The target is Exocyst complex component 7.

Target sequence: MSSWNYLVMVSFNGDQVHLVCKVLGNLQLNLLSKSKVYEDPALSAIFLHNNYNYILKSLEKSELIQLVAVTQKTAERSYRELIEQQIQTYQRSWLKVTDYILERNLPVFQPGVKLKDKERQMIKERFKGFNDGLEELCKIQKAWAIPDMEQRDKIRRAQKTIVKETYGAFLNR

Starting binder sequence: MSSEEERRRDSYDGDENAAEFRRFFIEQLRFAIRELESSPDADSPQNRELIRQLLKHIEEIEAESS

In silico complex, binder last:
């Protein structure tokens, strides 16, 4: 314990830091290249999320980050930001489903005029599209594992919030 | 596009993906060790300690697959 702390204090120079940064960069480039094999951008985002999270957890457990303290905060911040970007990209697939019932995509009703035939049918079709899309999205994505339980719960909670808020706004009209 | 091609592109095997990435990660760590060993400063205490830490990290990744 104390001897490695002494070595860290005495010197890790720019060449060692550069080499560690090169390894981390090569990991990221490899993942970005492989993520392009998936046609669905939401799946690419889950793939990148899972692997960026693995790198982050490996760095947090490894004494290696402590040895290159100058880059430790930067690397952790960078991977946390990359992970969050993938979550946001993934959530866009859910926004396509909620679009069916967003206010701006619904007919503008006129008081006193019959909300008849065309308008009623459009609202029914929008709600059916929402329900069918939600069921299909859940069926497709059910196999996309997110191994980290904390991250999985965070993502699922955000999904529930988006759906509940969108559906709630739809009902208040 | 055929159903078979769509199934192949949308297929995601998380365990196989994780194993493949662990192998690549180890490969990068071994690359770093080779660079340190070929350095003029290979015998410095700093380089020896970094090599030791990289080897330890490889062992930790390998242990995850058992």
């Amino acid at each position: 314990m104390s001897s490695w702390n002494y070595l860290v204090m005495v010197s890790f120079n720019g060449d060692q830091v550069h080499l560690v940064c090169k390894v981390l960069g090569n990991l990221q480039l490899n993942l970005l290249s492989k993520s392009k094999v998936y046609e669905d951008p939401a799946l690419s985002a889950i793939f990148l999320h899972n692997n960026y999270n693995y790198i982050l957890k490996s760095l947090e457990k490894s004494e290696l980050i402590q040895l290159v303290a100058v880059t430790q905060k930067t690397a952790e911040r960078s991977y946390r930001e990359l992970i969050e970007q993938q979550i946001q990209t993934y959530q866009r697939s859910w926004l396509k489903v909620t679009d069916y019932i967003l206010e701006r995509n619904l007919p503008v009703f006129q008081p006193g005029v019959k909300l008849k035939d065309k308008e009623r049918q459009m609202i029914k079709e929008r709600f059916k599209g929402f329900n069918d899309g939600l069921e299909e999205l859940c069926k497709i994505q059910k196999a996309w594992a997110i191994p980290d339980m904390e991250q999985r719960d965070k993502i699922r909670r955000a999904q529930k919030t988006i759906v509940k808020e969108t559906y709630g706004a739809f009902l208040n009209r | 596009m055929s159903s078979e091609e769509e199934r192949r592109r949308d297929s995601y095997d998380g365990d196989e993906n994780a194993a493949e990435f662990r192998r690549f990660f180890i490969e990068q760590l071994r690359f770093a060790i080779r660079e340190l060993e070929s350095s003029p400063d290979a015998d410095s205490p700093q380089n020896r300690e970094l090599i030791r830490q990289l080897l330890k990290h490889i062992e930790e990744i390998e242990a995850e697959s058992s």

All structures here were modelled, and each change's effect on binding was computed rather than measured.

The first step was Phe21Leu, in the binder's second helix, where the ring lay against the target's Leu27, Leu31, Asn51, Tyr54 and Ile55. The variant was predicted to bind more weakly than its parent, the starting design. Leucine no longer reached Leu27 or Ile55, and binder Arg22 lost touch with Tyr54. In this setting, the smaller side chain probably left a largely hydrophobic patch underfilled.

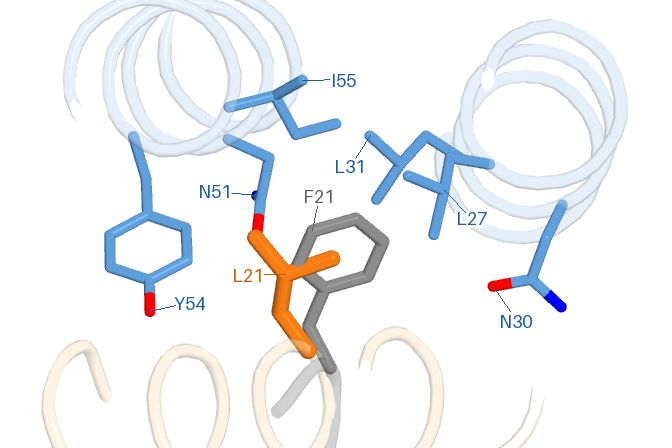
Phe21Leu near Leu27, Leu31, Tyr54 and Ile55, with the old side chain gray, the new one orange and target residues blue. Throughout, dashed lines are the polar contacts of just the one model drawn; a bond that most other predictions lack is treated as absent in the text.

Phe31Met, farther along that helix, replaced a ring resting on target Lys22. Predicted binding was essentially unchanged, so the parent stayed. Methionine found no lasting contact, but binder Glu35 formed a salt bridge with Lys22, perhaps offsetting the loss.

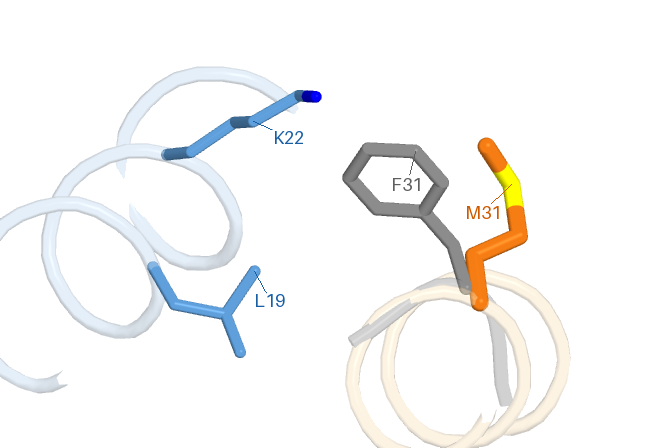
Phe31Met with target Leu19 and Lys22.

Phe24Val, also in the second helix, shrank a residue touching target Leu27 and Asn30. It came out level in the prediction and was not kept. Valine reached only Asn30, suggesting that a large ring was dispensable here.

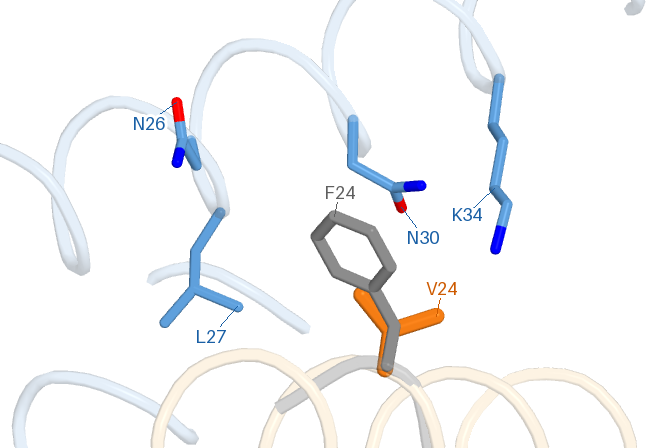
Phe24Val beside target Asn26, Leu27, Asn30 and Lys34.

Asp10Tyr removed a negative charge from a binder loop close to the target's similarly charged Glu39. The prediction barely moved, and the parent was retained. The new tyrosine had no stable partner, and the binder shifted. Its Tyr12 gave up target Leu43, Phe47 and a hydrogen bond to Asn50, settling against Asn50, Tyr54 and Pro147 instead. Any relief from repulsion may have been cancelled by this rearrangement.

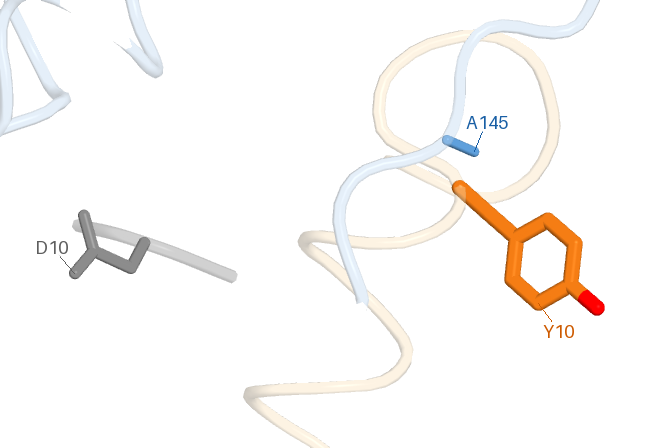
Asp10Tyr near target Ala145, with the old binder overlaid on the new pose.

Gln28Ser shortened a second-helix residue that hydrogen-bonded to target Asn26 and leaned on both Asn26 and Leu27. This was predicted to impair binding severely. Serine kept only Leu27, the pose moved, and binder Arg22 left Tyr54. Serine can form hydrogen bonds too, but it probably lacked the reach for one that helped position the helix.

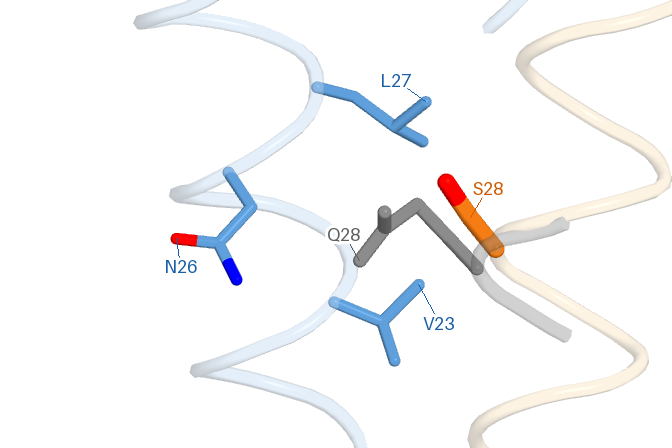
Gln28Ser facing target Val23, Asn26 and Leu27.

Glu60Gln neutralized a residue in the binder's third helix that had no consistent contact with the target. The variant was predicted to bind more tightly and became the parent. Glutamine now rested against target Lys61. An amide has nearly the shape of a carboxylate but is less costly to withdraw from water, which may have let it settle onto the surface.

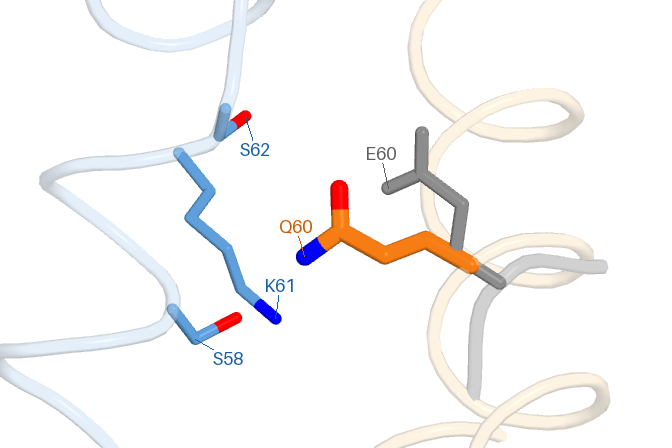
Glu60Gln near target Ser58, Lys61 and Ser62.

Glu64Asp came next, near the end of the third helix. In the new parent, this glutamate touched and hydrogen-bonded to target Tyr54 and formed a salt bridge with Lys61. The change was predicted to boost binding and was carried forward. Aspartate held on to Tyr54 without the salt bridge. Binder Phe25 gained Ile55 and His57 gained Leu59 and Leu64, although Gln53 lost Leu64. The shorter acid may have allowed a snugger fit against these hydrophobic target residues.

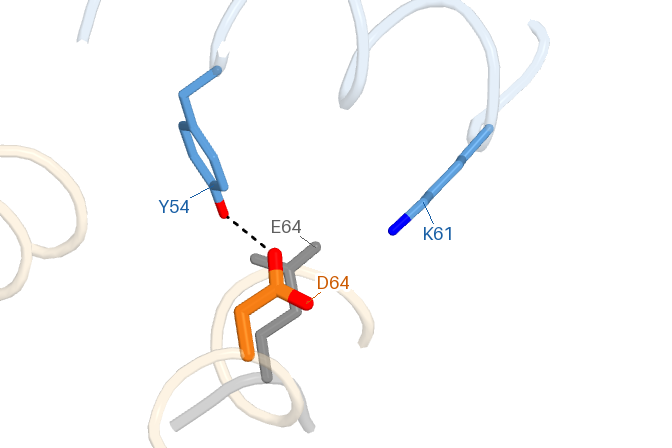
Glu64Asp with target Tyr54 and Lys61.

Phe31Gln put a polar side chain where the ring now only grazed target Leu19 and Lys22. It came out behind in the prediction. Like methionine earlier, glutamine had no firm contact, and the bridge from binder Glu35 to Lys22 appeared. Among other shifts, binder His57 lost target Leu59 and Leu64. Since methionine had been tolerated, nonpolar character may matter here, though the two were tested in different parents.

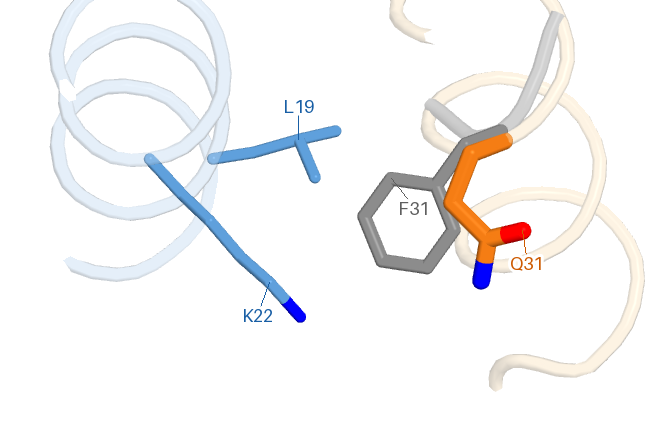
Phe31Gln alongside target Leu19 and Lys22.

Phe21Leu was then tried in the parent carrying Glu60Gln/Glu64Asp, where the ring still met target Leu27, Leu31, Asn51, Tyr54 and Ile55. This time it was predicted to improve binding, and the variant became the parent. Leucine again missed Leu27 but now retained Ile55, while binder Phe25 reached Leu59. Binder His57 lost a hydrogen bond to Ser62, and Gln60 left Lys61. The third-helix changes had plausibly adjusted the fit enough for leucine to fill the patch. A change rejected in one background can therefore deserve another try.

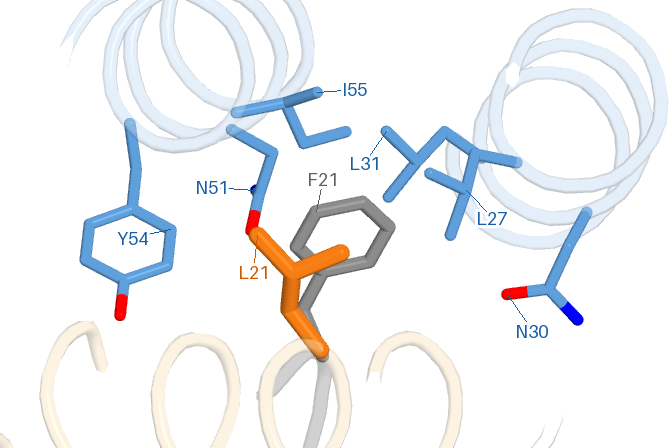
Phe21Leu in the later parent, among target Leu27, Leu31, Asn51, Tyr54 and Ile55.

Phe25Met altered the second-helix ring lying across target Leu27, Tyr54, Ile55 and Leu59. Binding was predicted to diminish. Methionine kept all but Leu59. Binder Tyr12 and Asn17 also lost Tyr38, with Asn17 bonding to Asn51 instead. A broad, rigid ring probably covered this hydrophobic surface better than a flexible chain.

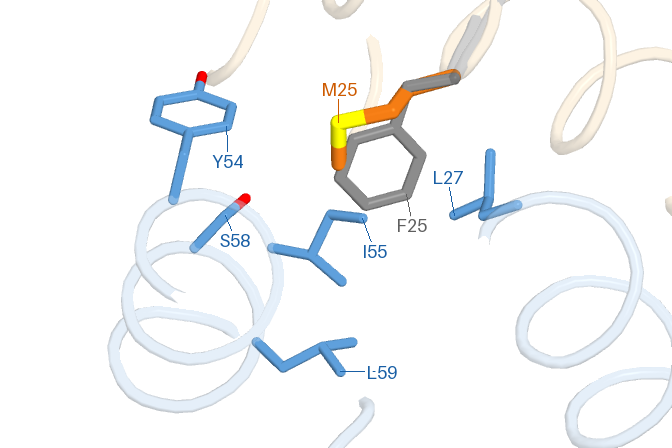
Phe25Met against target Leu27, Tyr54, Ile55 and Leu59.

Arg9Asn changed a residue in the binder's first helix that had no regular partner on the target. The variant came out behind in the prediction. Asparagine had no partner either, and the scattered gains and losses elsewhere offered no clear explanation. Its weaker preference for helices, or the loss of positive charge near target Glu39, might have contributed.

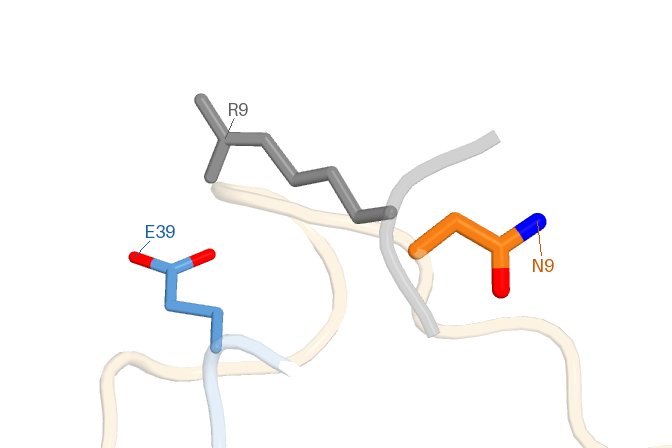
Arg9Asn and target Glu39.

Phe24Lys introduced a charge where the ring contacted target Leu27 and Asn30. The result was predicted to bind more weakly. Lysine touched the same residues, but binder Arg52, Gln53 and Lys56 all lost target Glu63. Given valine's earlier neutral result, the charge beside a hydrophobic leucine was a likelier problem than the missing ring.

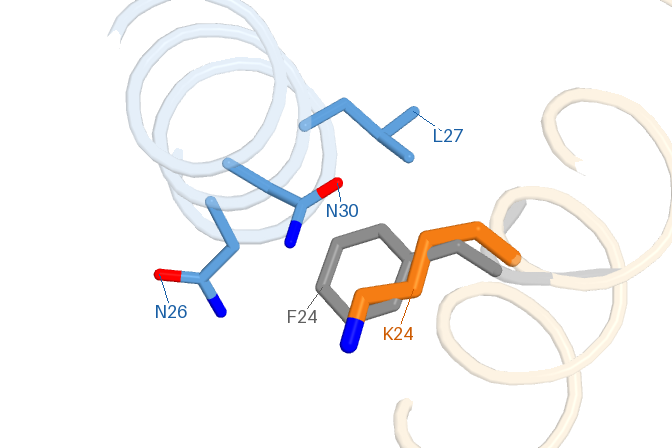
Phe24Lys next to target Asn26, Leu27 and Asn30.

Gln53Arg lengthened a third-helix residue that lay against target Glu63 and Leu64. It made little difference to predicted binding, and the parent stood. Arginine kept those contacts and added a hydrogen bond to the backbone of Glu63. Binder Arg52 and Lys56 already paired with that glutamate, so further positive charge may have had little to offer.

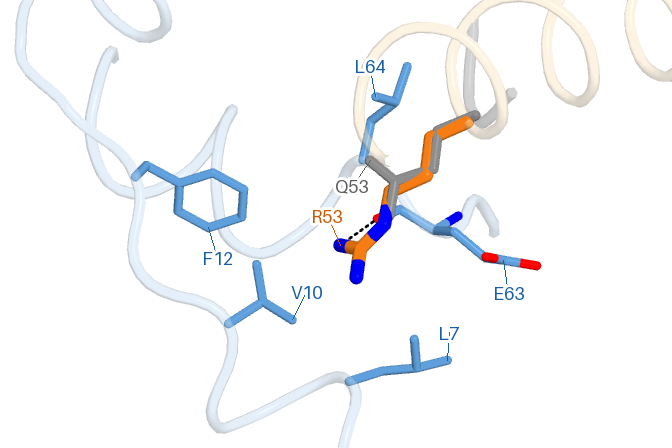
Gln53Arg near target Leu7, Phe12, Glu63 and Leu64.

Leu21Met replaced the leucine nestled among target Leu31, Asn51, Tyr54 and Ile55. This was predicted to impair binding. Methionine had the same partners, yet along the helix binder Phe25 lost Leu59, Gln28 lost Leu27 and Phe31 lost Lys22. Side-chain shape at position 21 seemed to influence how the whole helix sat, with branched leucine suiting this parent best.

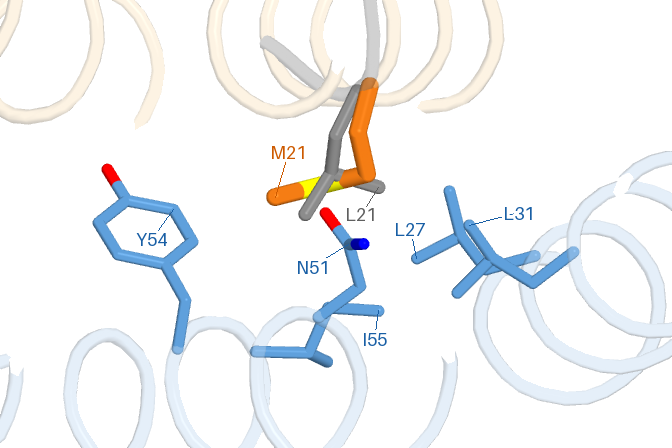
Leu21Met surrounded by target Leu27, Leu31, Asn51, Tyr54 and Ile55.

Arg22Val changed the neighboring residue, which leaned on target Tyr54. The variant came out far behind in the prediction. Valine still touched Tyr54, but binder Asp10 lost its contact with Tyr38 and its hydrogen bonds to the backbone of Glu39 and Asp40. Arginine may have supported the binder's loop, and valine is also less comfortable in a helix. The local contact alone did not explain so large a drop.

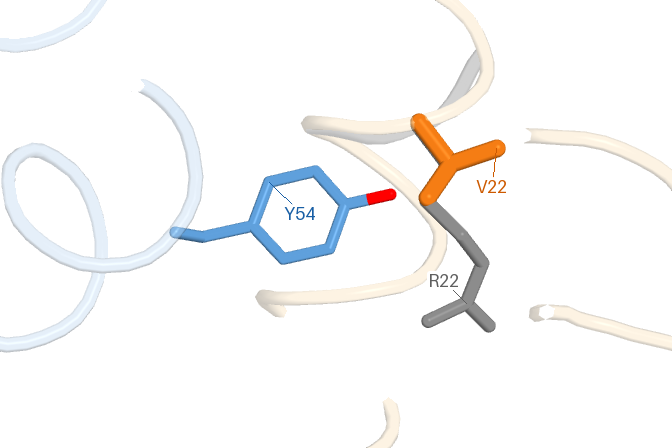
Arg22Val beside target Tyr54.

Arg52Glu reversed the charge of a third-helix residue that formed a salt bridge with target Glu63. The reversal was predicted to diminish binding. Glutamate made no lasting contact. Binder Glu49 picked up target Trp4 and Leu7, and Leu50 gained Phe12, but the second helix lost contacts with Leu59, Leu27 and Lys22. Trading attraction to Glu63 for repulsion was the likely cause.

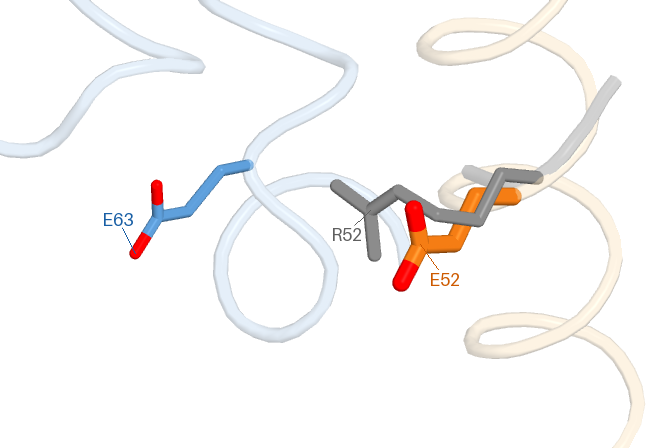
Arg52Glu opposite target Glu63.

The best design overall carried Phe21Leu/Glu60Gln/Glu64Asp. It was predicted to bind far more tightly than the starting design, and its interface was modelled with confidence.

Final binder sequence: MSSEEERRRDSYDGDENAAELRRFFIEQLRFAIRELESSPDADSPQNRELIRQLLKHIEQIEADSS

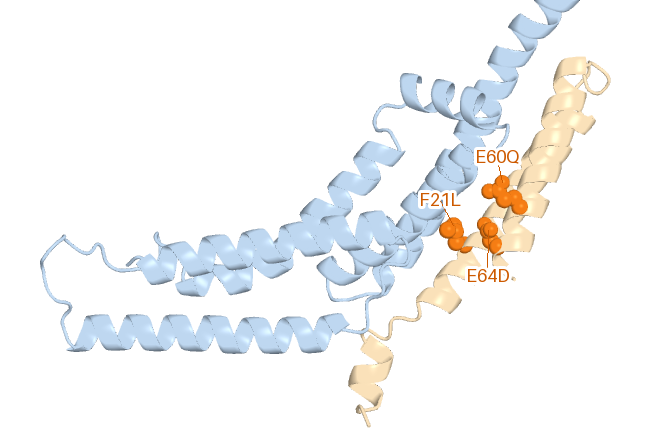
The final complex, with the target pale blue, the binder pale orange and the side chains that differ from the start as orange spheres.

For this target, the predictions favor hydrophobic coverage of Leu27, Leu31, Tyr54, Ile55 and Leu59. The binder supplied it with an aromatic ring at position 25 and leucine at 21, the latter preferred only once Gln60 and Asp64 were present. Polar positions call for the appropriate reach and charge: glutamine at 28 for target Asn26, a neutral amide at 60 near Ser58, a short acid at 64 for Tyr54, and positive charge at 52 for Glu63. Binder Tyr12 and His57 also made broad contacts, though neither was itself varied.

The predictions further favor keeping the binder's Arg22 and Arg9, whose value exceeded what their contacts suggested, and keeping positions 24 and 31 nonpolar, though not necessarily aromatic. They argue against serine at 28 and valine at 22 above all, and also against methionine at 21 or 25, lysine at 24, glutamine at 31 and an acid at 52.